# Mutating a minibinder against the transcriptional repressor SdpR

SdpR target sequence: MNALFKALSHPVRRRIIAMLRAGPLASGDIAAGFDMSWPTITGHLNALKEAGLVSPEREGQTIRYRLEISAVEEAMAFLMDIAGTGETAQVLPVAQKEPRR

Starting binder sequence: SKKEKEALKALEKAFKKILKTGSEEAFREFFKIAKKYGYSKSIQQGLLIVAFYALLGFKFDFEKALKKLTKEAKKKPELTFKEVKEIVLELAQ

Predicted structure:
Amino acid sequence: MNALFKALSHPVRRRIIAMLRAGPLASGDIAAGFDMSWPTITGHLNALKEAGLVSPEREGQTIRYRLEISAVEEAMAFLMDIAGTGETAQVLPVAQKEPRR
Amino acid sequence: SKKEKEALKALEKAFKKILKTGSEEAFREFFKIAKKYGYSKSIQQGLLIVAFYALLGFKFDFEKALKKLTKEAKKKPELTFKEVKEIVLELAQ
Repeated sequence: MNALFKALSHPVRRRIIAMLRAGPLASGDIAAGFDMSWPTITGHLNALKEAGLVSPEREGQTIRYRLEISAVEEAMAFLMDIAGTGETAQVLPVAQKEPRR
Repeated sequence: SKKEKEALKALEKAFKKILKTGSEEAFREFFKIAKKYGYSKSIQQGLLIVAFYALLGFKFDFEKALKKLTKEAKKKPELTFKEVKEIVLELAQ
């Protein structure tokens, strides 16, 4: 799960994810959105794939990358554990708001 | 109130750090600030969900999100994770 946050920490990879929110894109269409070398963009796509954030799918002779929502939800669950909510919520003390007045 | 304005300012600063870095450390810092100012578990969860979805490109008015989460937590103090996520996604722009 730390690999997911490592993948998300790079601004280029976050921009790729934002592009994919609207639907799958071919790697060439992704690369067109950047002013960088092809190997650099391919490296970012591989890092996202290895983290489970995107997956390739074949569409004819074209390979397109799609955003994996399930990986995003796994990251949220991980954050809840780190935030000290990984213990069952029922165990937490009931810190009621004190009445005013 | 003064304390609420201080909390909002501190949380917005930490939220911007999350958007800038995307780091696990920035998320941990954000959570610690929410606990420091006494926000309930449901509000803490909601704020984390807001921050995570904002990293993915969803846009939020942070002040409006905090106010909505606070209002909903007063109505039902023990919101489920699914309920909190639904509230947050309705706030997305």

All structures and changes in binding described here are predicted by computation, not measured.

## Mutant 1

Problem: Is predicted binding up, down or flat after the binder mutation p.Leu48Trp?

Solution: Flat. In helix 3, tryptophan keeps leucine's contact with target Met80 and reaches Met76, but the binder shifts and loses contacts elsewhere, perhaps cancelling any benefit. The starting design remains the parent, the best design so far.

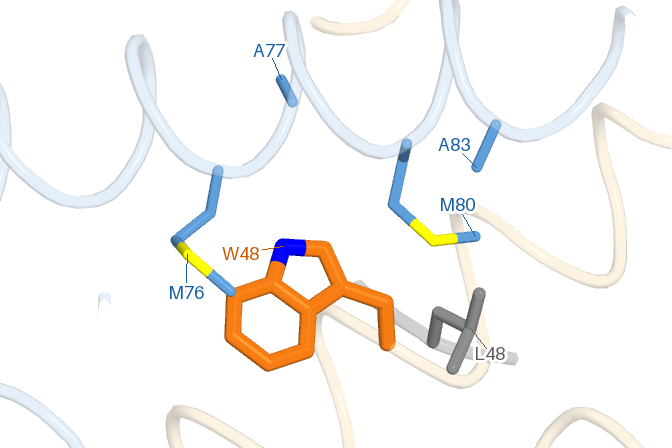
Binder p.Leu48Trp, old side chain gray and new orange, with target Met76, Ala77, Met80 and Ala83 in blue. Each close-up shows one of several predicted models, with close polar atoms joined by dashes; the text goes by what most predictions agree on, which may be fewer bonds.

## Mutant 2

Problem: A quick check on p.Leu56Ile: predicted gain, loss or wash?

Solution: A wash, so the parent stays. Either isomer in helix 3 rests against target Ile17 and Val72, offering similar hydrophobic surface.

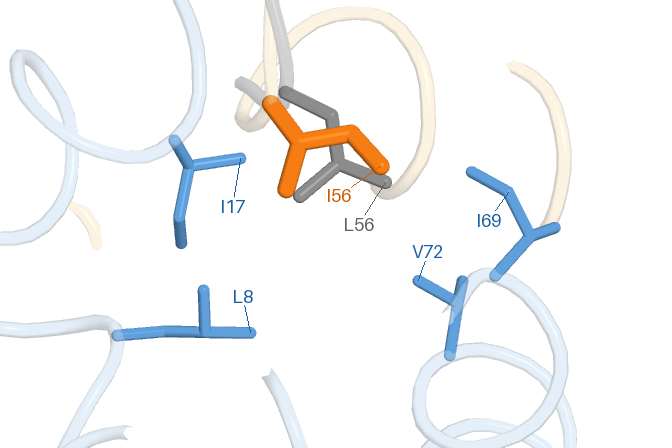
Binder p.Leu56Ile with target Leu8, Ile17, Ile69 and Val72.

## Mutant 3

Problem: Does p.Lys20Leu make the modelled association less stable?

Solution: No, predicted stability is about the same, and Lys20 stays. This helix 1 lysine only grazes target Arg14. Leucine hydrogen-bonds to that arginine through the backbone, which requires no particular side chain.

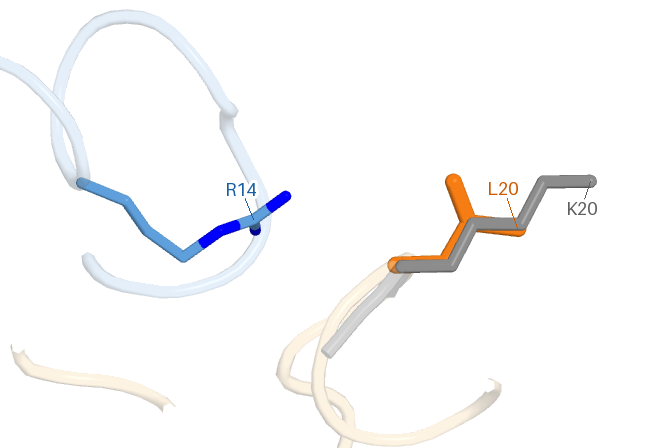
Binder p.Lys20Leu with target Arg14.

## Mutant 4

Problem: Relative to the parent, would p.Tyr53Met be expected to raise or lower binding?

Solution: Raise it, most likely, and this mutant becomes the parent. Tyrosine in helix 3 lies against target Met76, whereas methionine finds no steady partner. Binder Gln45 gains target Ala83, and binder Leu48 moves from target Met80 to Leu79, so removing the ring may let the helix settle better.

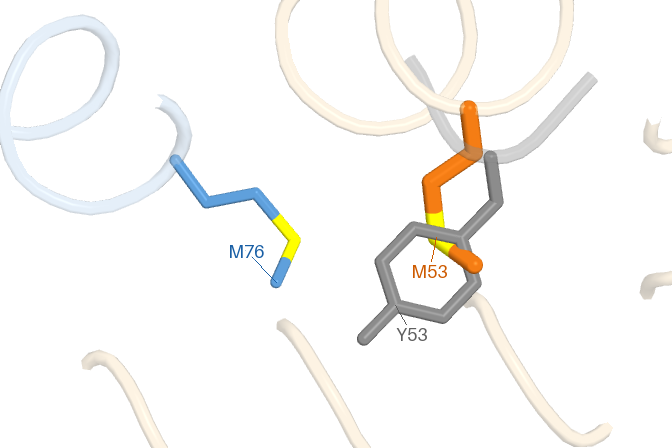
Binder p.Tyr53Met with target Met76.

## Mutant 5

Problem: Up, down or flat: where does predicted binding go after p.Glu24Phe?

Solution: Down, so Glu24 stays. In helix 2, glutamate touches target Phe78, and phenylalanine adds target Phe5 and Ile82. These extra hydrophobic contacts look favorable and do not explain the decline.

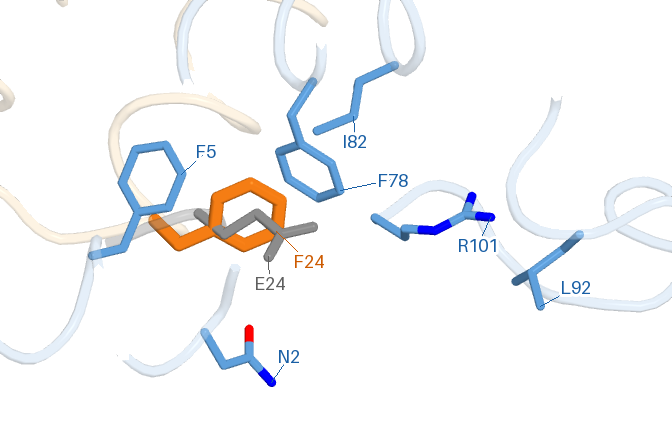
Binder p.Glu24Phe with target residues including Phe5, Phe78 and Ile82.

## Mutant 6

Problem: Are p.Leu19Lys, p.Leu48Gly, p.Ile49Leu and p.Phe52Leu together a predicted gain, loss or wash?

Solution: A large loss, and none is kept. The binder shifts, and its helix 1 residue 19 loses a backbone hydrogen bond to target Arg14. In helix 3, Gly48 gives up target Leu79, Leu49 trades target Met76 and Met80 for Val72, and Leu52 retains only target Phe5 and Val72. Reduced hydrophobic packing is a plausible cause, though no single mutation can be blamed.

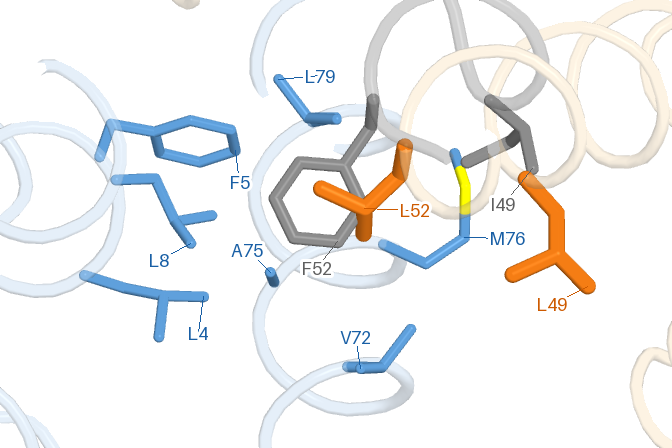
Binder p.Phe52Leu and p.Ile49Leu with target residues including Phe5, Val72, Met76 and Leu79.

## Mutant 7

Problem: Is the complex predicted to be less stable with p.Arg28Leu?

Solution: Yes, so Arg28 stays. Neither side chain at this helix 2 position touches the target steadily here. Binder Glu24 loses target Phe78, suggesting an indirect effect.

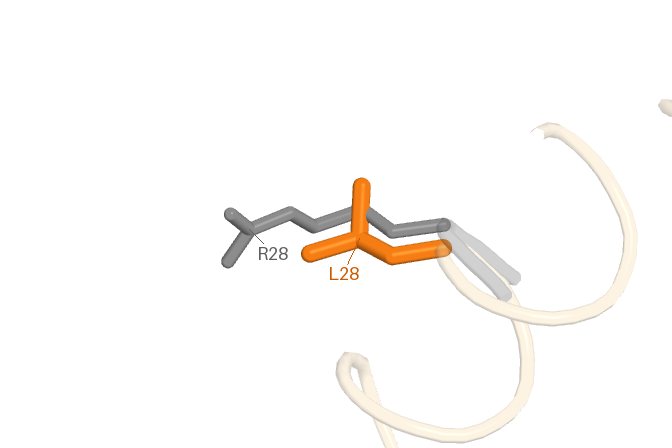
Binder p.Arg28Leu, with the parent overlaid on the new pose and no target residue near enough to draw.

## Mutant 8

Problem: Should p.Ile49Trp be expected to raise or lower binding?

Solution: Lower it, most likely, and the parent stands. Isoleucine in helix 3 meets target Met76 and Met80, while tryptophan exchanges Met80 for target Ile69 and Glu73. The binder moves and sheds other contacts, suggesting that the large ring fits poorly.

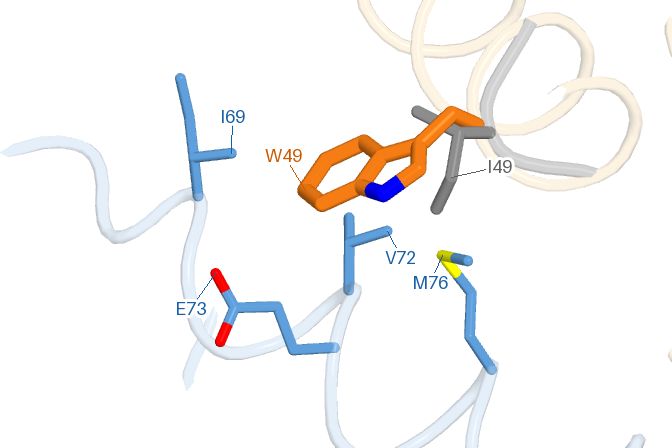
Binder p.Ile49Trp, with the parent overlaid on the new pose, beside target Ile69, Val72, Glu73 and Met76.

## Mutant 9

Problem: After p.Glu29Arg, p.Ile49Ala, p.Leu56Phe and p.Phe81Val, is computed binding up, down or flat?

Solution: Far down, and the set is dropped. Binder residue 29 in helix 2 has no lasting target contact either way. In helix 3, Ala49 still meets target Met76 and Met80, and Phe56 adds target Leu53. In helix 5, Val81 keeps target Met80 but loses Met76 and Ala77. The smaller side chains may cover the methionines poorly, but their effects are not isolated.

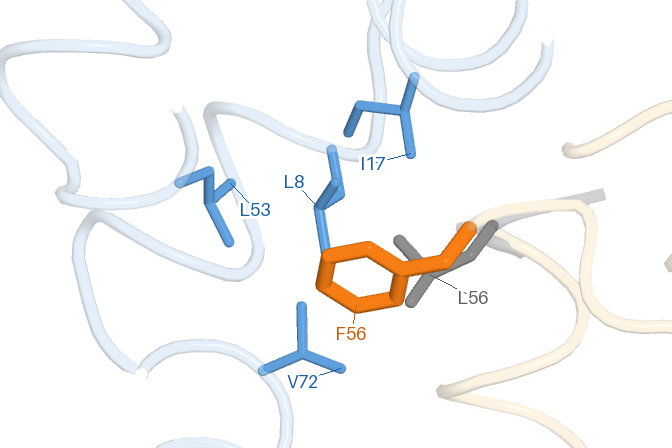
Binder p.Leu56Phe with target Leu8, Ile17, Leu53 and Val72.

## Mutant 10

Problem: Gain, loss or wash: what is predicted for p.Ile49Met?

Solution: A loss, so Ile49 stays. Methionine still touches target Met76 and Met80, but contacts disappear elsewhere, including the salt bridge from binder Lys85 to target Glu73. Compact, branched isoleucine may position helix 3 better than a flexible chain does.

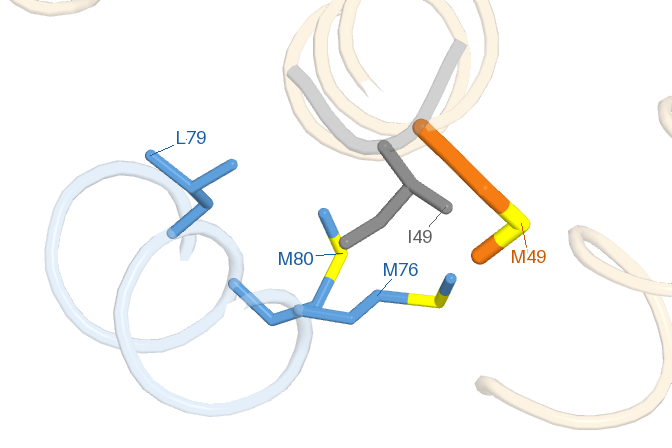
Binder p.Ile49Met with target Met76, Leu79 and Met80.

## Mutant 11

Problem: Does p.Phe27Tyr destabilize the modelled association?

Solution: Yes, it is predicted to be less stable, and Phe27 stays. This helix 2 ring sits against target Phe5 and Leu79, while tyrosine holds no steady contact. Its hydroxyl is probably costly to bury in such a nonpolar patch.

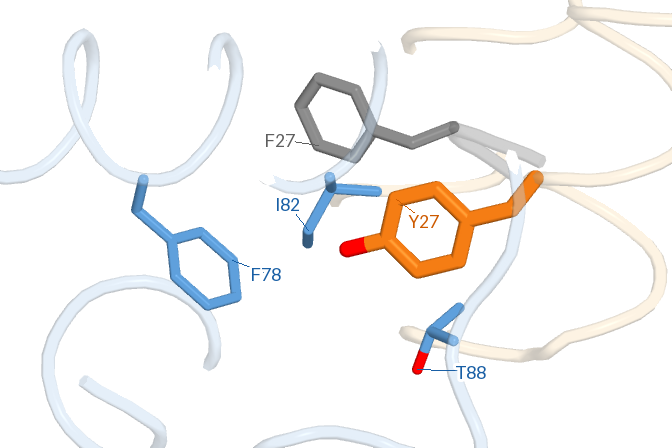
Binder p.Phe27Tyr, with the parent overlaid on the new pose, beside target Phe78, Ile82 and Thr88.

## Mutant 12

Problem: Would p.Phe52Leu alone be expected to raise or lower binding?

Solution: Lower it, most likely, so Phe52 stays. From helix 3, the ring contacts target Phe5, Leu8, Val72, Ala75, Met76 and Leu79. Leucine reaches only Ala75, Met76 and Leu79, apparently leaving this hydrophobic pocket underfilled.

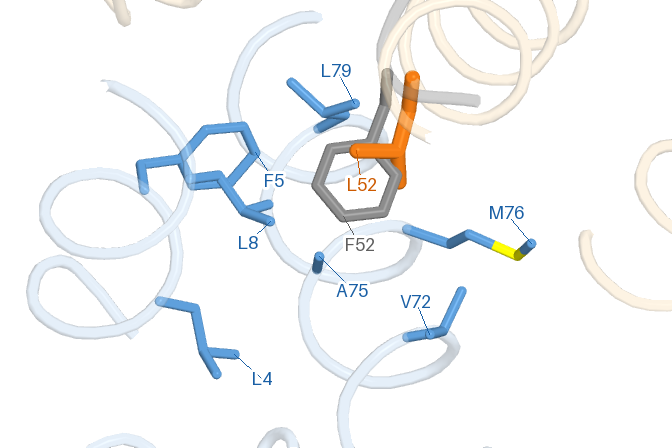
Binder p.Phe52Leu with target residues including Phe5, Leu8, Val72, Ala75, Met76 and Leu79.

## Mutant 13

Problem: Is predicted binding up, down or flat with p.Phe31His?

Solution: Far up, making this the new parent. Both rings in helix 2 touch target Ile82 and Ala83, and the gains lie elsewhere. Binder Leu19 leans on target Arg14, while binder Gly22 and Glu24 hydrogen-bond to the target backbone at Lys6 and Met1, respectively. The smaller, more polar ring may allow better seating.

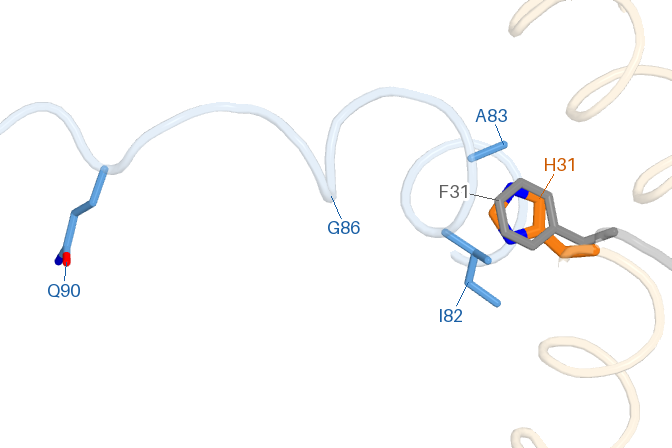
Binder p.Phe31His with target Ile82, Ala83, Gly86 and Gln90.

## Mutant 14

Problem: A quick check on p.Phe58Tyr: computed gain, loss or wash?

Solution: A wash, leaving the parent unchanged. Either ring in this binder loop lies against target Arg21. Binder Lys41 loses its salt bridge to target Glu87 at no evident cost.

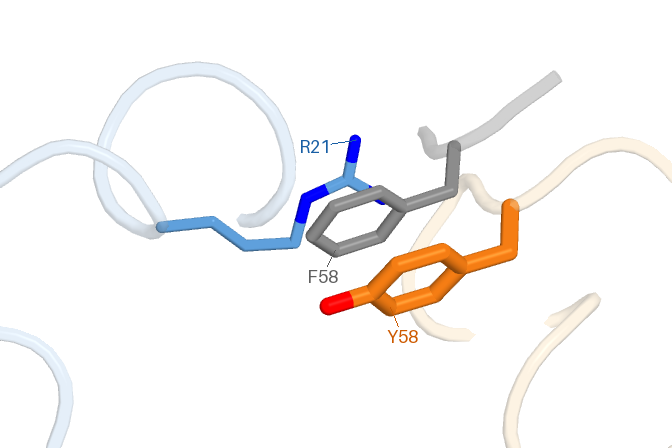
Binder p.Phe58Tyr with target Arg21.

## Mutant 15

Problem: Do p.Gln44Arg, p.Leu56Ile, p.Phe58Tyr and p.Val84Leu make the modelled association less stable?

Solution: No, it is predicted to be more stable, and all four enter the parent. In helix 3, Arg44 hydrogen-bonds to the backbone of target Ala83, which glutamine only brushes, and Ile56 keeps target Ile17 but loses Leu8 and Val72. Binder Tyr58 stays against target Arg21, and Leu84 in helix 5 against target Met80. The mutations at 56 and 58 are neutral alone in earlier mutants, which points toward Arg44 or Leu84, though neither is tested separately.

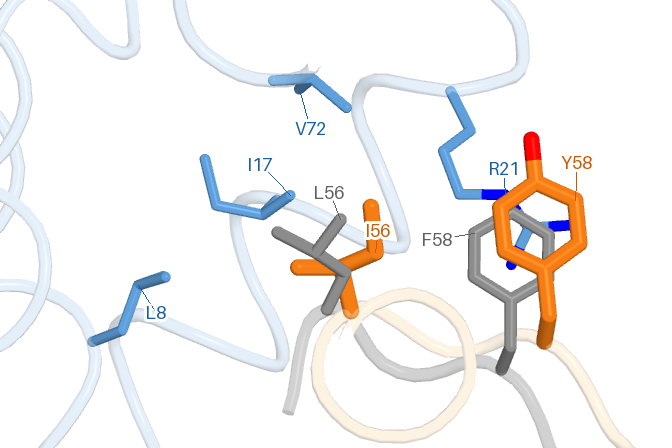
Binder p.Leu56Ile and p.Phe58Tyr with target Leu8, Ile17, Arg21 and Val72.

## Mutant 16

Problem: Would p.Glu24His, p.Lys35Leu, p.Phe52Asn and p.Lys85His be expected to raise or lower binding?

Solution: Lower it greatly, so none is kept. The mutant cannot be placed reliably on the target, leaving its contacts unknown. In the parent, Glu24 touches target Phe5 and Phe78, Lys35 has no steady partner, Phe52 fills the pocket, and Lys85 pairs with target Glu73. Polar asparagine probably suits that pocket poorly, but the other mutations may contribute.

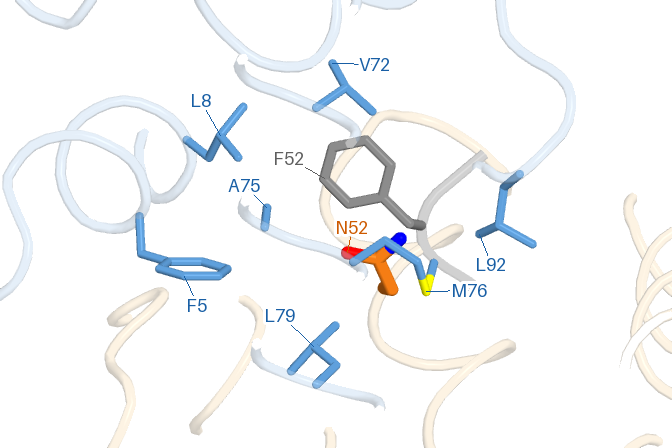
Binder p.Phe52Asn with target residues including Phe5, Leu8, Met76 and Leu79.

## Mutant 17

Problem: With p.Phe27Leu, p.His31Met, p.Lys35Leu and p.Phe52Leu, is predicted binding up, down or flat?

Solution: Far down, and the parent stands. In helix 2, Leu27 loses target Leu79, Met31 loses target Ile82 and only skims Ala83, and Leu35 gains target Gly86. Binder Leu52 keeps just target Phe5, Met76 and Leu79. That mutation is unfavorable alone, and removing the other rings may compound it.

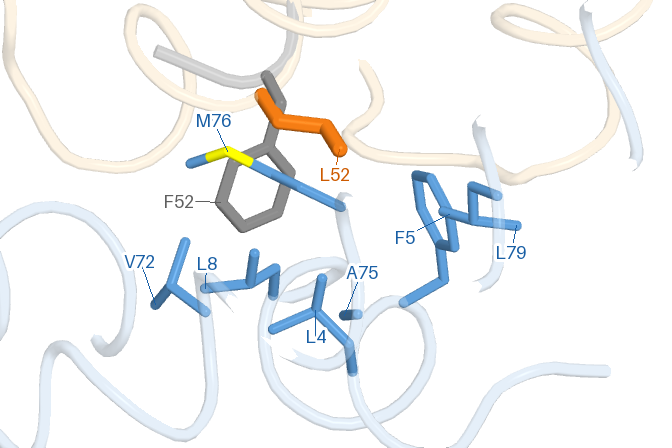
Binder p.Phe52Leu with target residues including Leu4, Phe5, Leu8, Met76 and Leu79.

## Mutant 18

Problem: Is p.Lys3Arg a predicted gain, loss or wash?

Solution: A wash, so Lys3 stays. The swap preserves charge at a helix 1 position with no steady target contact, although binder Lys20 loses its backbone hydrogen bond to target Arg14.

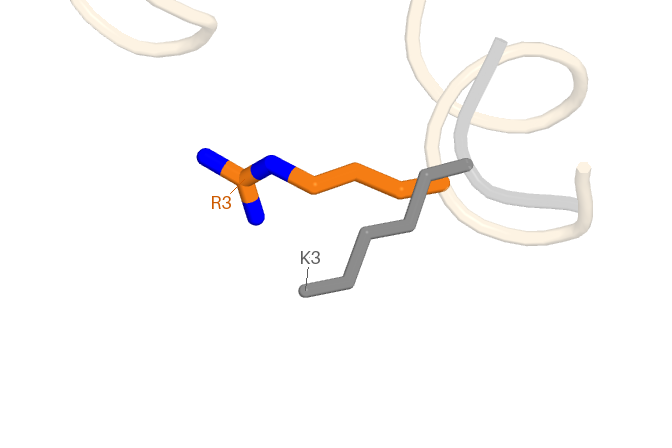
Binder p.Lys3Arg, with no target residue near enough to draw.

## The resulting design

Mutant 15 is the overall best, with a confidently modelled interface and far better predicted binding than the start. It carries p.Phe31His, p.Gln44Arg, p.Tyr53Met, p.Leu56Ile, p.Phe58Tyr and p.Val84Leu.

Final binder sequence: SKKEKEALKALEKAFKKILKTGSEEAFREFHKIAKKYGYSKSIRQGLLIVAFMALIGYKFDFEKALKKLTKEAKKKPELTFKELKEIVLELAQ

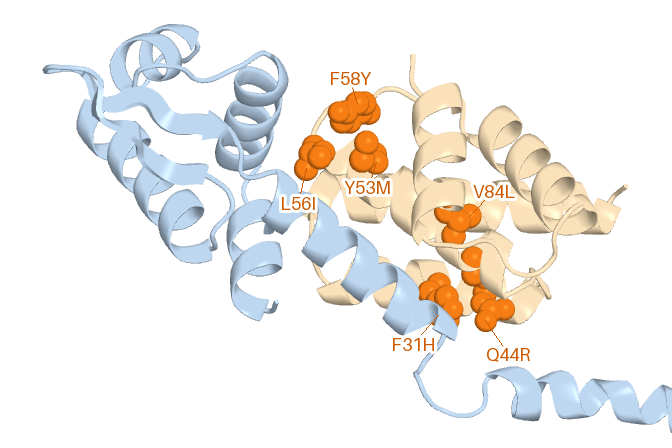
The final complex, with the target pale blue, the binder pale orange and side chains that differ from the start as orange spheres.

## What SdpR wants from a binder

The predictions favor closely fitted hydrophobic side chains against the target's helices. Binder Phe52 fills the pocket around target Phe5, Leu8, Met76 and Leu79, with binder Phe27 alongside, while binder Ile49, Phe81 and Leu84 cover target Met80. Polar links surround this core: binder Lys85 to target Glu73, Arg44 to the target backbone, and the binder backbone to target Arg14 and Arg21.

On the binder, the predictions prefer histidine to phenylalanine at 31 and methionine to tyrosine at 53. They accept leucine or isoleucine at 56 and phenylalanine or tyrosine at 58. They disfavor shrinking Phe52, adding a hydroxyl to Phe27, lengthening or enlarging Ile49, and the hydrophobic replacements tried at Glu24 and Arg28.